The target is a bacterial mRNA interferase, with this sequence: MNGSFPHRGEIYLASLRTRPARRKVRPVLVVSPDVRNRWAGDILAAPISTHMRPAPTHVLLDRGEGGLPHASVVKCEQITCLDKTLLGPRPLGRPLSLERMREIERALLISLGVFTLPALPAA

The starting binder is a 63-residue miniprotein: MTEAEEKAMYEKADREAREFLRKNGPTVEGWLEFLRQNPELAPFAGLGALIKVLQEIAEEAEQ

Predicted structure:
């Protein structure tokens, strides 16, 4: 347990800053790669809400996915870099499926205005 | 790759990406250019560096 780290696709309860300087506990989806999750003091997370509003940057999750108690939406446009100490001690459940994570990835790219990625040169 | 080597490569990629982004502009284009110039670091240089630099700049502007 002491060497564990949050994994991409896991959902945690997290203490998120709101304005003005107020914090609320909300579920968040870890979206950063595990090499960051392991070695950095922070991770990238997207907040999760039960307030359903359609948007191309939102991904609907069913009850039970990631350990969520209710159908919820991941708000990928609200991605934030979050100190790992703000995460609860354990994920709510198992990581999201690969299919769901692909939906998350597309929503993140839309959020950043990236609709095509150029090819990276070979090393 | 050993765990020590992985950690070192991650720390190098993160540090250099953040420095590059602050110097050349913290944009998606800047991040992609960093990857093009540093292909050996690309597996370790995720979007986290860009998001963190943008967040830091926004926080600095609020002061």
């Amino acid at each position: 347990m002491n060497g564990s780290f949050p994994h991409r696709g896991e959902i945690y309860l997290a203490s998120l800053r709101t304005r003005p300087a107020r914090r609320k506990v909300r579920p968040v989806l870890v979206v950063s790669p595990d090499v960051r999750n392991r070695w950095a003091g922070d991770i990238l997370a997207a907040p999760i809400s039960t307030h359903m509003r359609p948007a191309p940057t939102h991904v609907l999750l069913d009850r039970g996915e990631g350990g969520l108690p209710h159908a919820s939406v991941v708000k990928c446009e609200q991605i934030t870099c979050l100190d790992k100490t703000l995460l609860g001690p354990r994920p709510l459940g198992r990581p999201l499926s690969l299919e769901r994570m692909r939906e998350i990835e597309r929503a993140l790219l839309i959020s950043l205005g990236v609709f095509t990625l150029p090819a990276l040169p070979a090393a | 790759m050993t765990e020590a080597e992985e950690k070192a490569m991650y720390e190098k990629a993160d540090r250099e990406a953040r420095e590059f982004l602050r110097k050349n502009g913290p944009t998606v284009e800047g991040w992609l250019e960093f990857l093009r110039q540093n292909p050996e670091l690309a597996p370790f240089a995720g979007l986290g560096a860009l998001i963190k630099v943008l967040q830091e700049i926004a926080e600095e502007a609020e002061q």

The site on the target includes a helical stretch bearing Val35, Arg36, Arg38 and Trp39, strand residues Asp42, Leu44, Thr80 and Cys81, loop residues Ala40 and Ile79, and Leu112 from another helix. The binder's first helix lies along the helical stretch, its third faces the strands, and its second and third both reach Leu112.

All structures and outcomes here are computed, not measured, and real binding may differ. Each candidate is made from the best design so far, the baseline, and compared with it.

Problem: Binder Glu3 rests against target Arg38 and Trp39, forming a salt bridge with the arginine, while binder Gly48 grazes target Arg36 and Leu44. Say we engineer in E3Q and G48Q. Gain, loss, or no real change in predicted binding?

Solution: A large loss, with no reliable bound structure. One edit removes a charge and the other adds bulk close to the target, so either could be responsible.

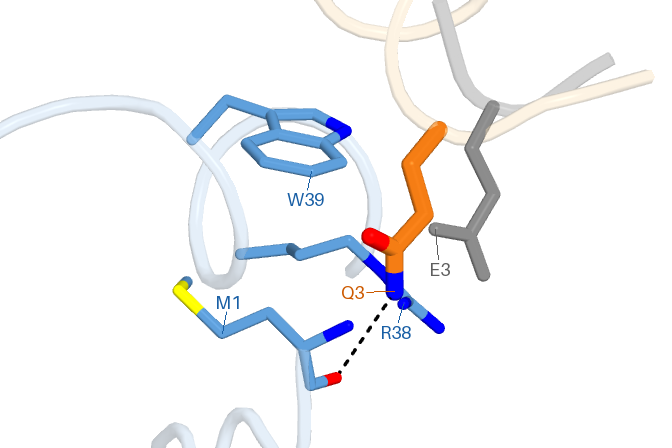
E3Q beside target Met1, Arg38 and Trp39, with the old side chain in gray, the new one in orange and target residues in blue. The close-ups each come from a single predicted structure, whose polar contacts are dashed; a bond that most other predictions lack is treated as absent in the text.

Problem: Tyr10, in the binder's first helix, lies against target Val35, Arg36, Trp39 and Ala40. Is Y10R predicted to enhance binding?

Solution: No, predicted binding falls sharply, and the binder's placement becomes uncertain. Arginine probably suits this patch poorly, replacing a broad ring with a positive charge beside target Arg36.

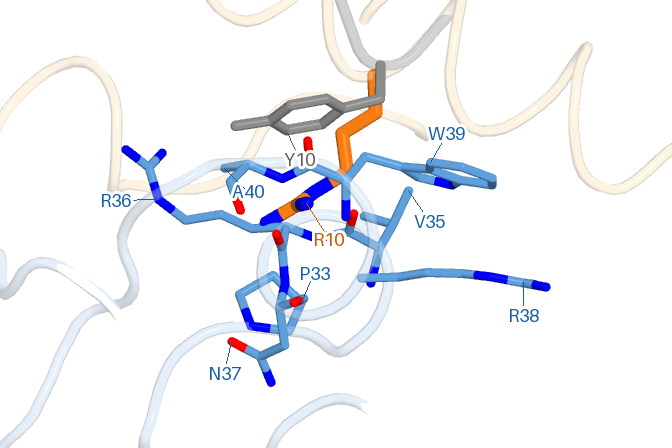
Y10R laid onto the earlier design's pose, near target Val35, Arg36, Trp39 and Ala40.

Problem: One turn earlier, binder Glu6 touches target Val35, forms a salt bridge with Arg38 and hydrogen-bonds to Trp39. Where does E6T land relative to the baseline in the predictions?

Solution: Far below it, without a dependable complex. Threonine is short and neutral, so it likely cannot replace either polar link.

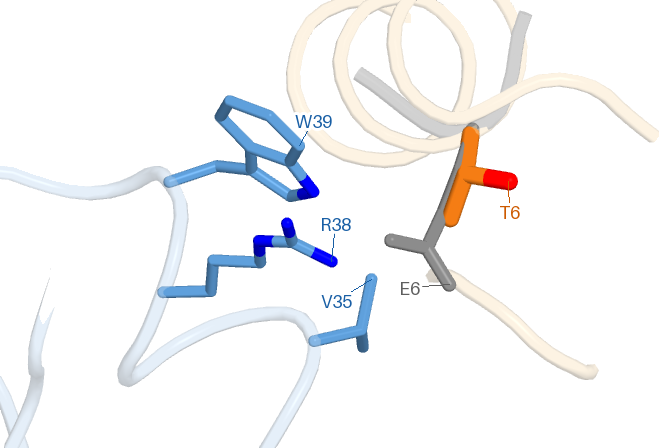
E6T laid onto the earlier design's pose, with target Val35, Arg38 and Trp39.

Problem: Say we make Y10F, taking the hydroxyl off the binder ring that covers target Val35, Arg36, Trp39 and Ala40. Gain, loss, or no real change in modelled binding?

Solution: A gain, and Y10F enters the baseline. Phe10 keeps all four partners, although the binder's own Arg36 loses contact with target Pro121. The ring seems to do the useful packing, while a hydroxyl may cost more to withdraw from water than it repays.

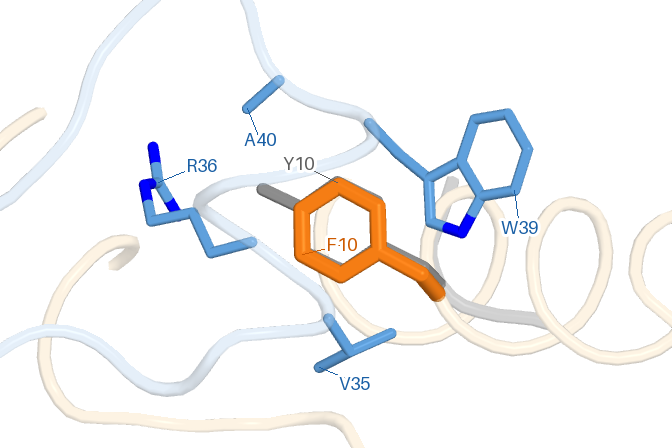
Y10F among target Val35, Arg36, Trp39 and Ala40.

Problem: E6L puts a helix-friendly, nonpolar residue where binder Glu6 meets target Val35, Arg38 and Trp39. Is it expected to enhance binding?

Solution: No, expected binding is much weaker, and no clear docking emerges. Leucine could in principle pack against a valine, but it forms neither salt bridges nor side-chain hydrogen bonds. Together with E6T, this points to the carboxylate as the important feature.

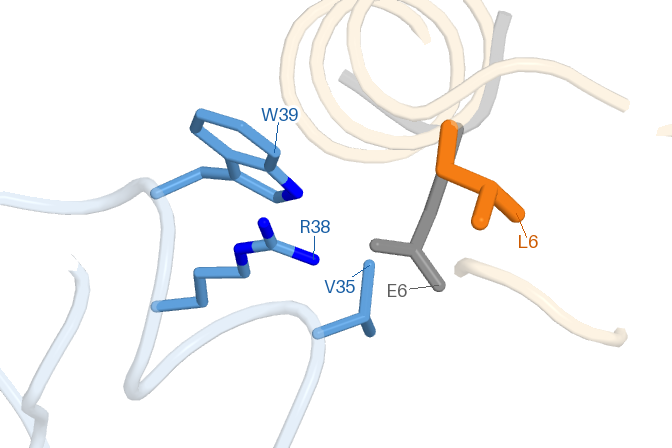
E6L superimposed on the earlier design's pose, beside target Val35, Arg38 and Trp39.

Problem: In the binder's third helix, Leu47 leans on target Leu112, and Gly48 just reaches target Arg36 and Leu44. Where is a candidate with L47A and G48H predicted to land relative to the baseline?

Solution: Far below it. Ala47 has no lasting target contact, while His48 hydrogen-bonds to target Arg36 and Asp42 and presses against Arg36, Ile43, Leu44 and Cys81. Binder Lys52 also no longer sits near the like charge of target Arg36. Lost leucine packing or crowding at position 48 may outweigh these apparent benefits.

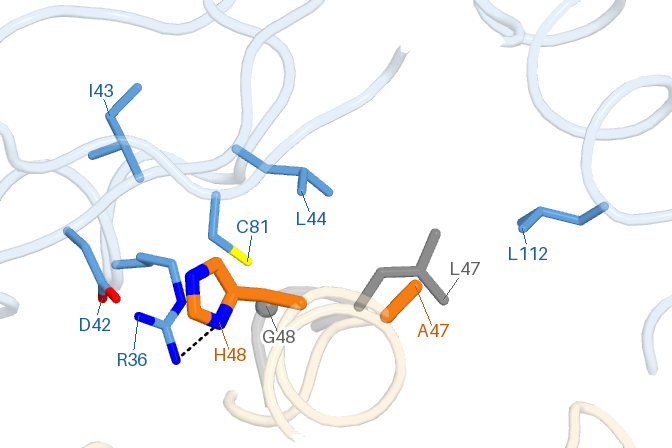
G48H and L47A with target Arg36, Asp42, Ile43, Leu44, Cys81 and Leu112.

Problem: Asp14, in the binder's first helix, makes a salt bridge with target Arg36. Say we introduce D14W. Gain, loss, or no real change in computed binding?

Solution: A large loss, leaving the binder without a convincing position. Tryptophan can stack on arginine, but here it appears to be a poor substitute for a compact negative charge.

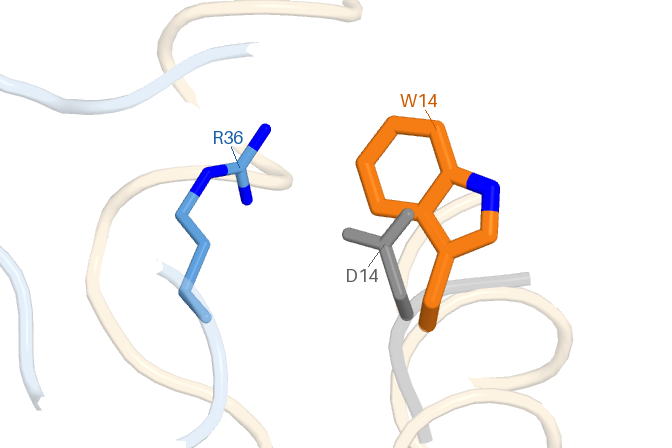
D14W next to target Arg36.

Problem: Gln55, in the binder's third helix, hydrogen-bonds to target Thr80 and the backbone of Cys81, and also rests on that cysteine. Does Q55F enhance predicted binding?

Solution: No, it greatly reduces it. Phe55 touches only Thr80, both hydrogen bonds vanish, and binder Ile51 loses its contacts with Thr80 and Cys81. This target strand seems to need a polar partner such as glutamine's amide.

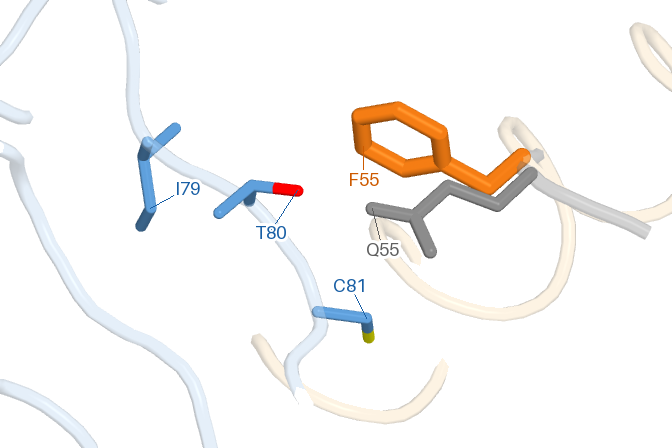
Q55F beside target Ile79, Thr80 and Cys81.

Problem: Ala49, early in the binder's third helix, only brushes target Arg36. Where do the predictions put A49P relative to the baseline?

Solution: Far above it, and the edit is carried forward. Pro49 makes the same faint contact, and binder Ile51 loses its packing against target Cys81, so the contacts do not explain the gain. Proline often fits near the start of a helix, where its rigid backbone may favor the bound shape.

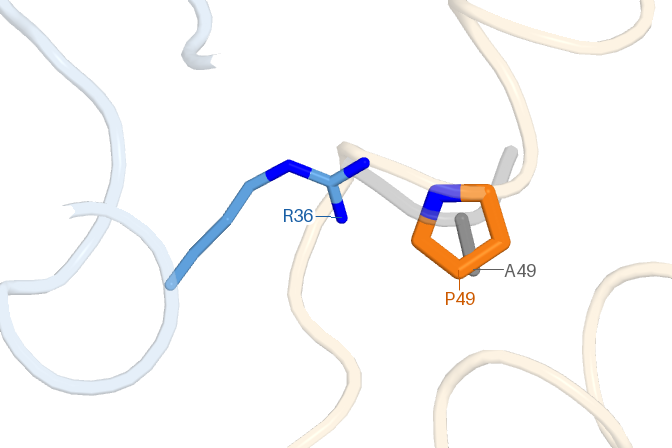
A49P near target Arg36.

Problem: In the same helix, binder Lys52 touches target Asp42 and Cys81 and forms a salt bridge with the aspartate, but sits near the target's positive Arg36. Say we make K52F. Gain, loss, or no real change in predicted binding?

Solution: A large loss. Phe52 retains only the Cys81 contact. Binder Arg18 now pairs with target Asp42, also close to Arg36, without rescuing the candidate. The lysine's salt bridge is probably worth more than the nearby repulsion costs.

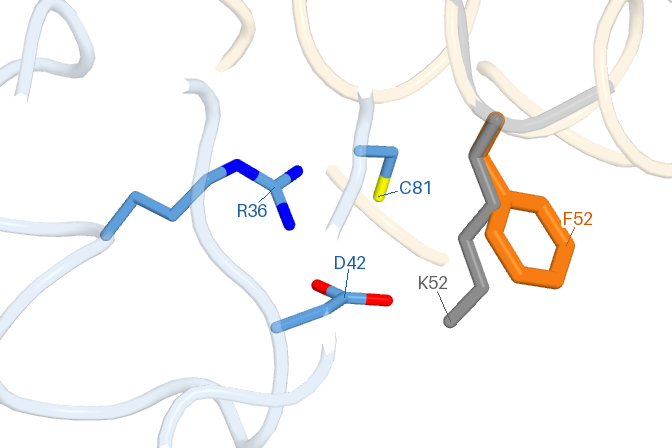
K52F with target Arg36, Asp42 and Cys81.

Problem: Neither Leu35 in the binder's second helix nor Ile57 in its third touches the target consistently. Are L35R and I57L together predicted to enhance binding?

Solution: Yes, predicted binding improves, and both edits join the baseline. Neither new residue makes steady contact, so the interface offers no explanation. The binder's fold or surface charge may benefit, but the two edits cannot be judged separately.

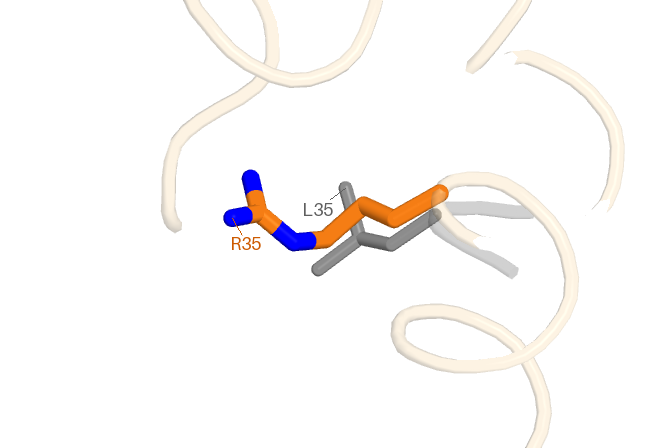
L35R, with no target residue close enough to be drawn.

Problem: G48W puts the largest side chain where binder Gly48 skims target Arg36 and Leu44. Where is this candidate expected to land relative to the baseline?

Solution: Far below it. Trp48 contacts target Arg36, Asp42, Leu44 and Cys81, but binder Leu47 parts from target Leu112 and binder Ile51 from target Thr80. Binder Lys52 is also no longer near target Arg36. Bulk here probably wedges the helix out of place, which would fit the glutamine and histidine candidates too.

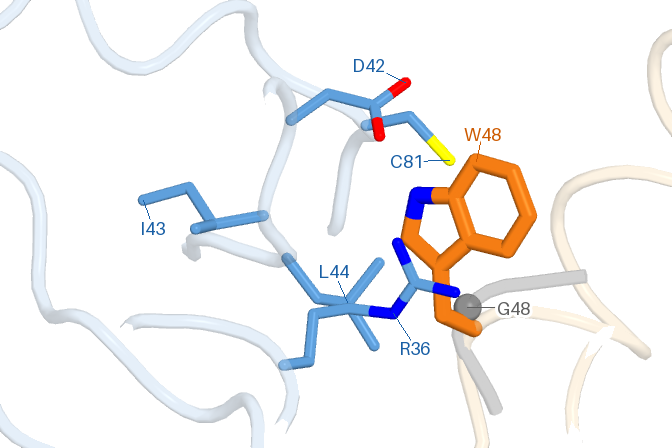
G48W among target Arg36, Asp42, Ile43, Leu44 and Cys81.

Problem: Binder Pro49 has only a glancing contact with target Arg36. Say we engineer in P49W. Gain, loss, or no real change in modelled binding?

Solution: A large loss, and the bound arrangement is unclear. With proline ahead of both alanine and tryptophan, backbone shape seems to matter more here than added surface.

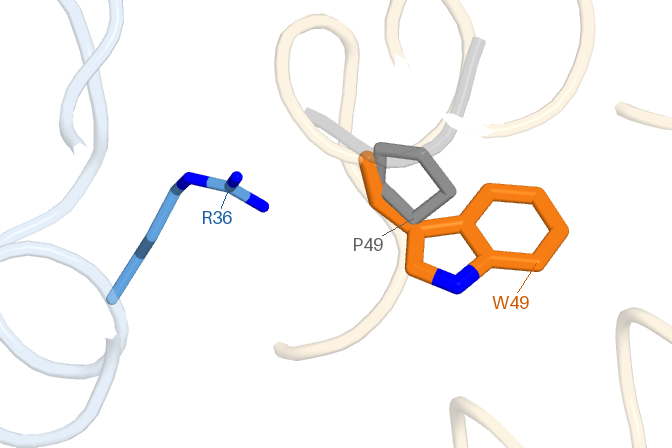
P49W beside target Arg36.

Problem: Binder Phe10 nestles against target Val35, Arg36, Trp39 and Ala40. Does restoring the hydroxyl with F10Y enhance predicted binding in the current baseline?

Solution: No, predicted binding drops steeply, even though Tyr10 keeps those contacts and adds a hydrogen bond to target Arg36. This agrees with the earlier comparison and suggests that one hydrogen bond does not repay the cost of burying the hydroxyl.

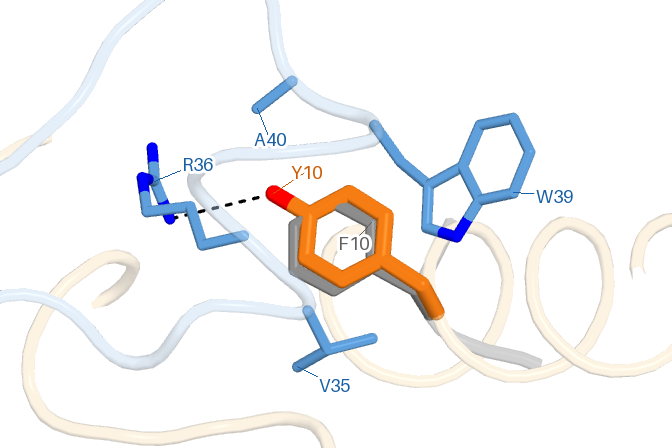
F10Y with target Val35, Arg36, Trp39 and Ala40.

Problem: Binder Glu6 engages target Val35, Arg38 and Trp39, while binder Ile51 now fits against target Leu44, Ile79, Thr80 and Cys81. Where does E6V with I51V land relative to the baseline in the predictions?

Solution: Far below it, with no trustworthy placement. The earlier edits at position 6 suggest that losing glutamate could be enough, so the cost of shortening Ile51 is unknown.

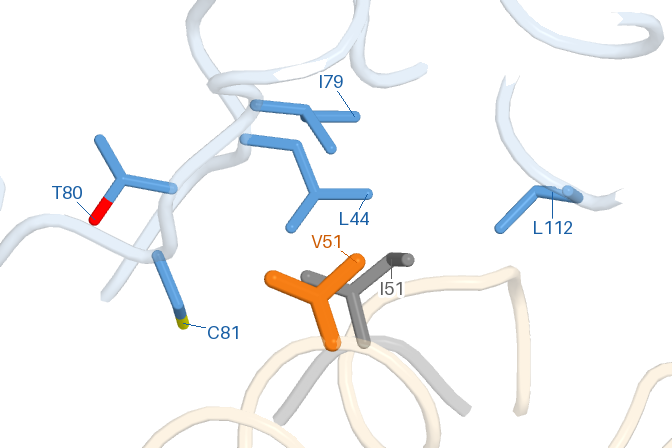
I51V near target Leu44, Ile79, Thr80, Cys81 and Leu112.

Problem: Leu50, in the binder's third helix, has no persistent contact with the target. Say we introduce L50D. Gain, loss, or no real change in expected binding?

Solution: A large loss, with no well-defined complex. Target contacts do not account for it. Leucine may support the binder's core, where aspartate, charged and a poor helix former, would be disruptive.

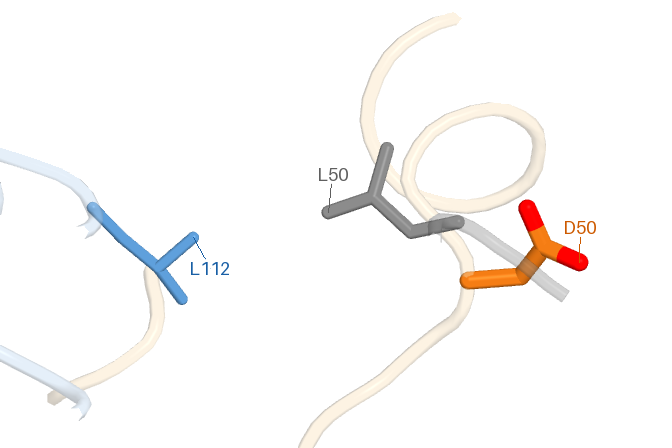
L50D with target Leu112.

Problem: Binder Glu6 contacts target Val35, Arg38 and Trp39, and binder Asp14 pairs with target Arg36. Do E6I and D14W together enhance computed binding?

Solution: No, they greatly reduce it, and the binder cannot be placed with confidence. Two acids that formed salt bridges are gone, and the result matches the single edits at each position.

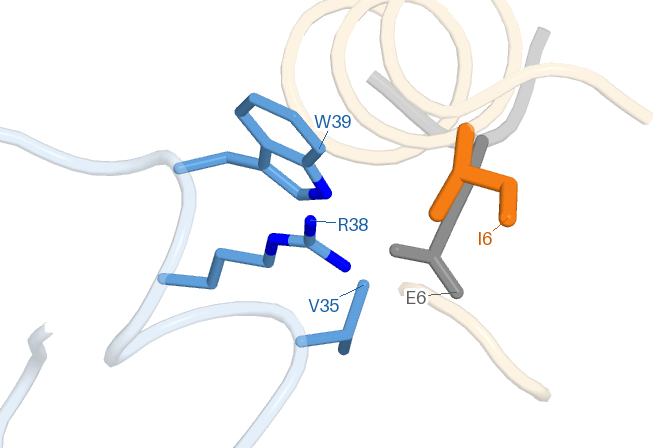
E6I laid onto the earlier design's pose, near target Val35, Arg38 and Trp39.

Problem: Binder Phe10 covers target Val35, Arg36, Trp39 and Ala40, and binder Ile51 meets target Leu44, Ile79, Thr80 and Cys81. Where is F10L with I51G predicted to land relative to the baseline?

Solution: Far below it, with the docking unresolved. Both edits remove nonpolar surface, and glycine may also loosen the helix, but their separate shares are unknown.

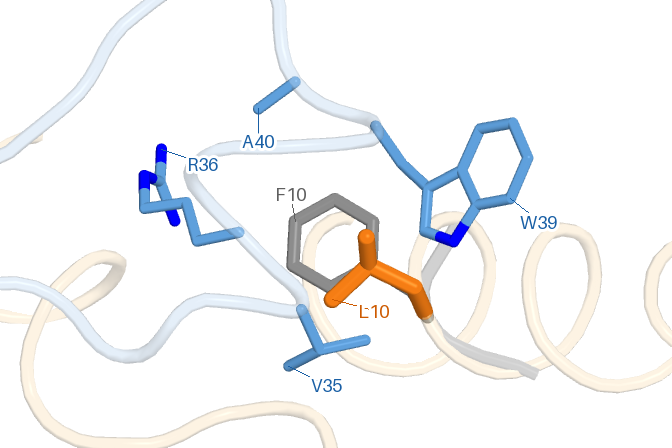
F10L superimposed on the earlier design's pose, among target Val35, Arg36, Trp39 and Ala40.

Problem: Glu29, in the binder's second helix, makes no regular contact with the target. Say we make E29V. Gain, loss, or no real change in predicted binding?

Solution: A large loss. Val29 picks up a contact with target Leu117, which does not explain the decline. Valine's branched side chain may weaken the helix, or the lost charge may matter.

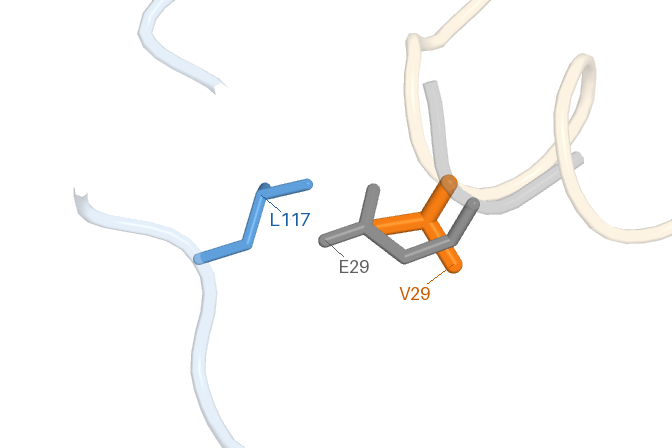
E29V beside target Leu117.

The best design overall carries Y10F, L35R, A49P and I57L. It ranks far above the start and has a confidently predicted interface. Its sequence is: MTEAEEKAMFEKADREAREFLRKNGPTVEGWLEFRRQNPELAPFAGLGPLIKVLQELAEEAEQ

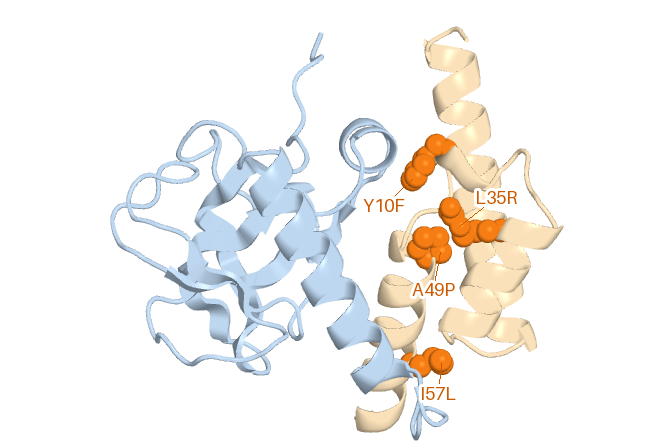
The whole final complex, with the target in pale blue, the binder in pale orange and the side chains that differ from the start as orange spheres.

Along the binder's first helix, the predictions favor a nonpolar ring flanked by acids. Phe10 covers target Val35, Arg36, Trp39 and Ala40, and does better than tyrosine or arginine. Binder Glu6 links to target Arg38 and Trp39, and binder Asp14 to target Arg36. Binder Glu3 also pairs with target Arg38, though no candidate tests it alone.

In the third helix, they favor glycine at 48 for a close approach, proline at 49, lysine at 52 opposite target Asp42, and glutamine at 55 to hydrogen-bond with target Thr80 and Cys81. Binder Leu47 and Ile51 supply nonpolar packing against target Leu112 and the patch around Leu44 respectively, although both are edited only in pairs. Among binder residues without steady target contact, the predictions favor keeping Glu29 and Leu50, and taking Arg35 and Leu57 together.

They argue against trading salt bridges or Gln55's hydrogen bonds for nonpolar bulk, placing large side chains at binder positions 48 or 49, and assuming that an added contact makes a better design.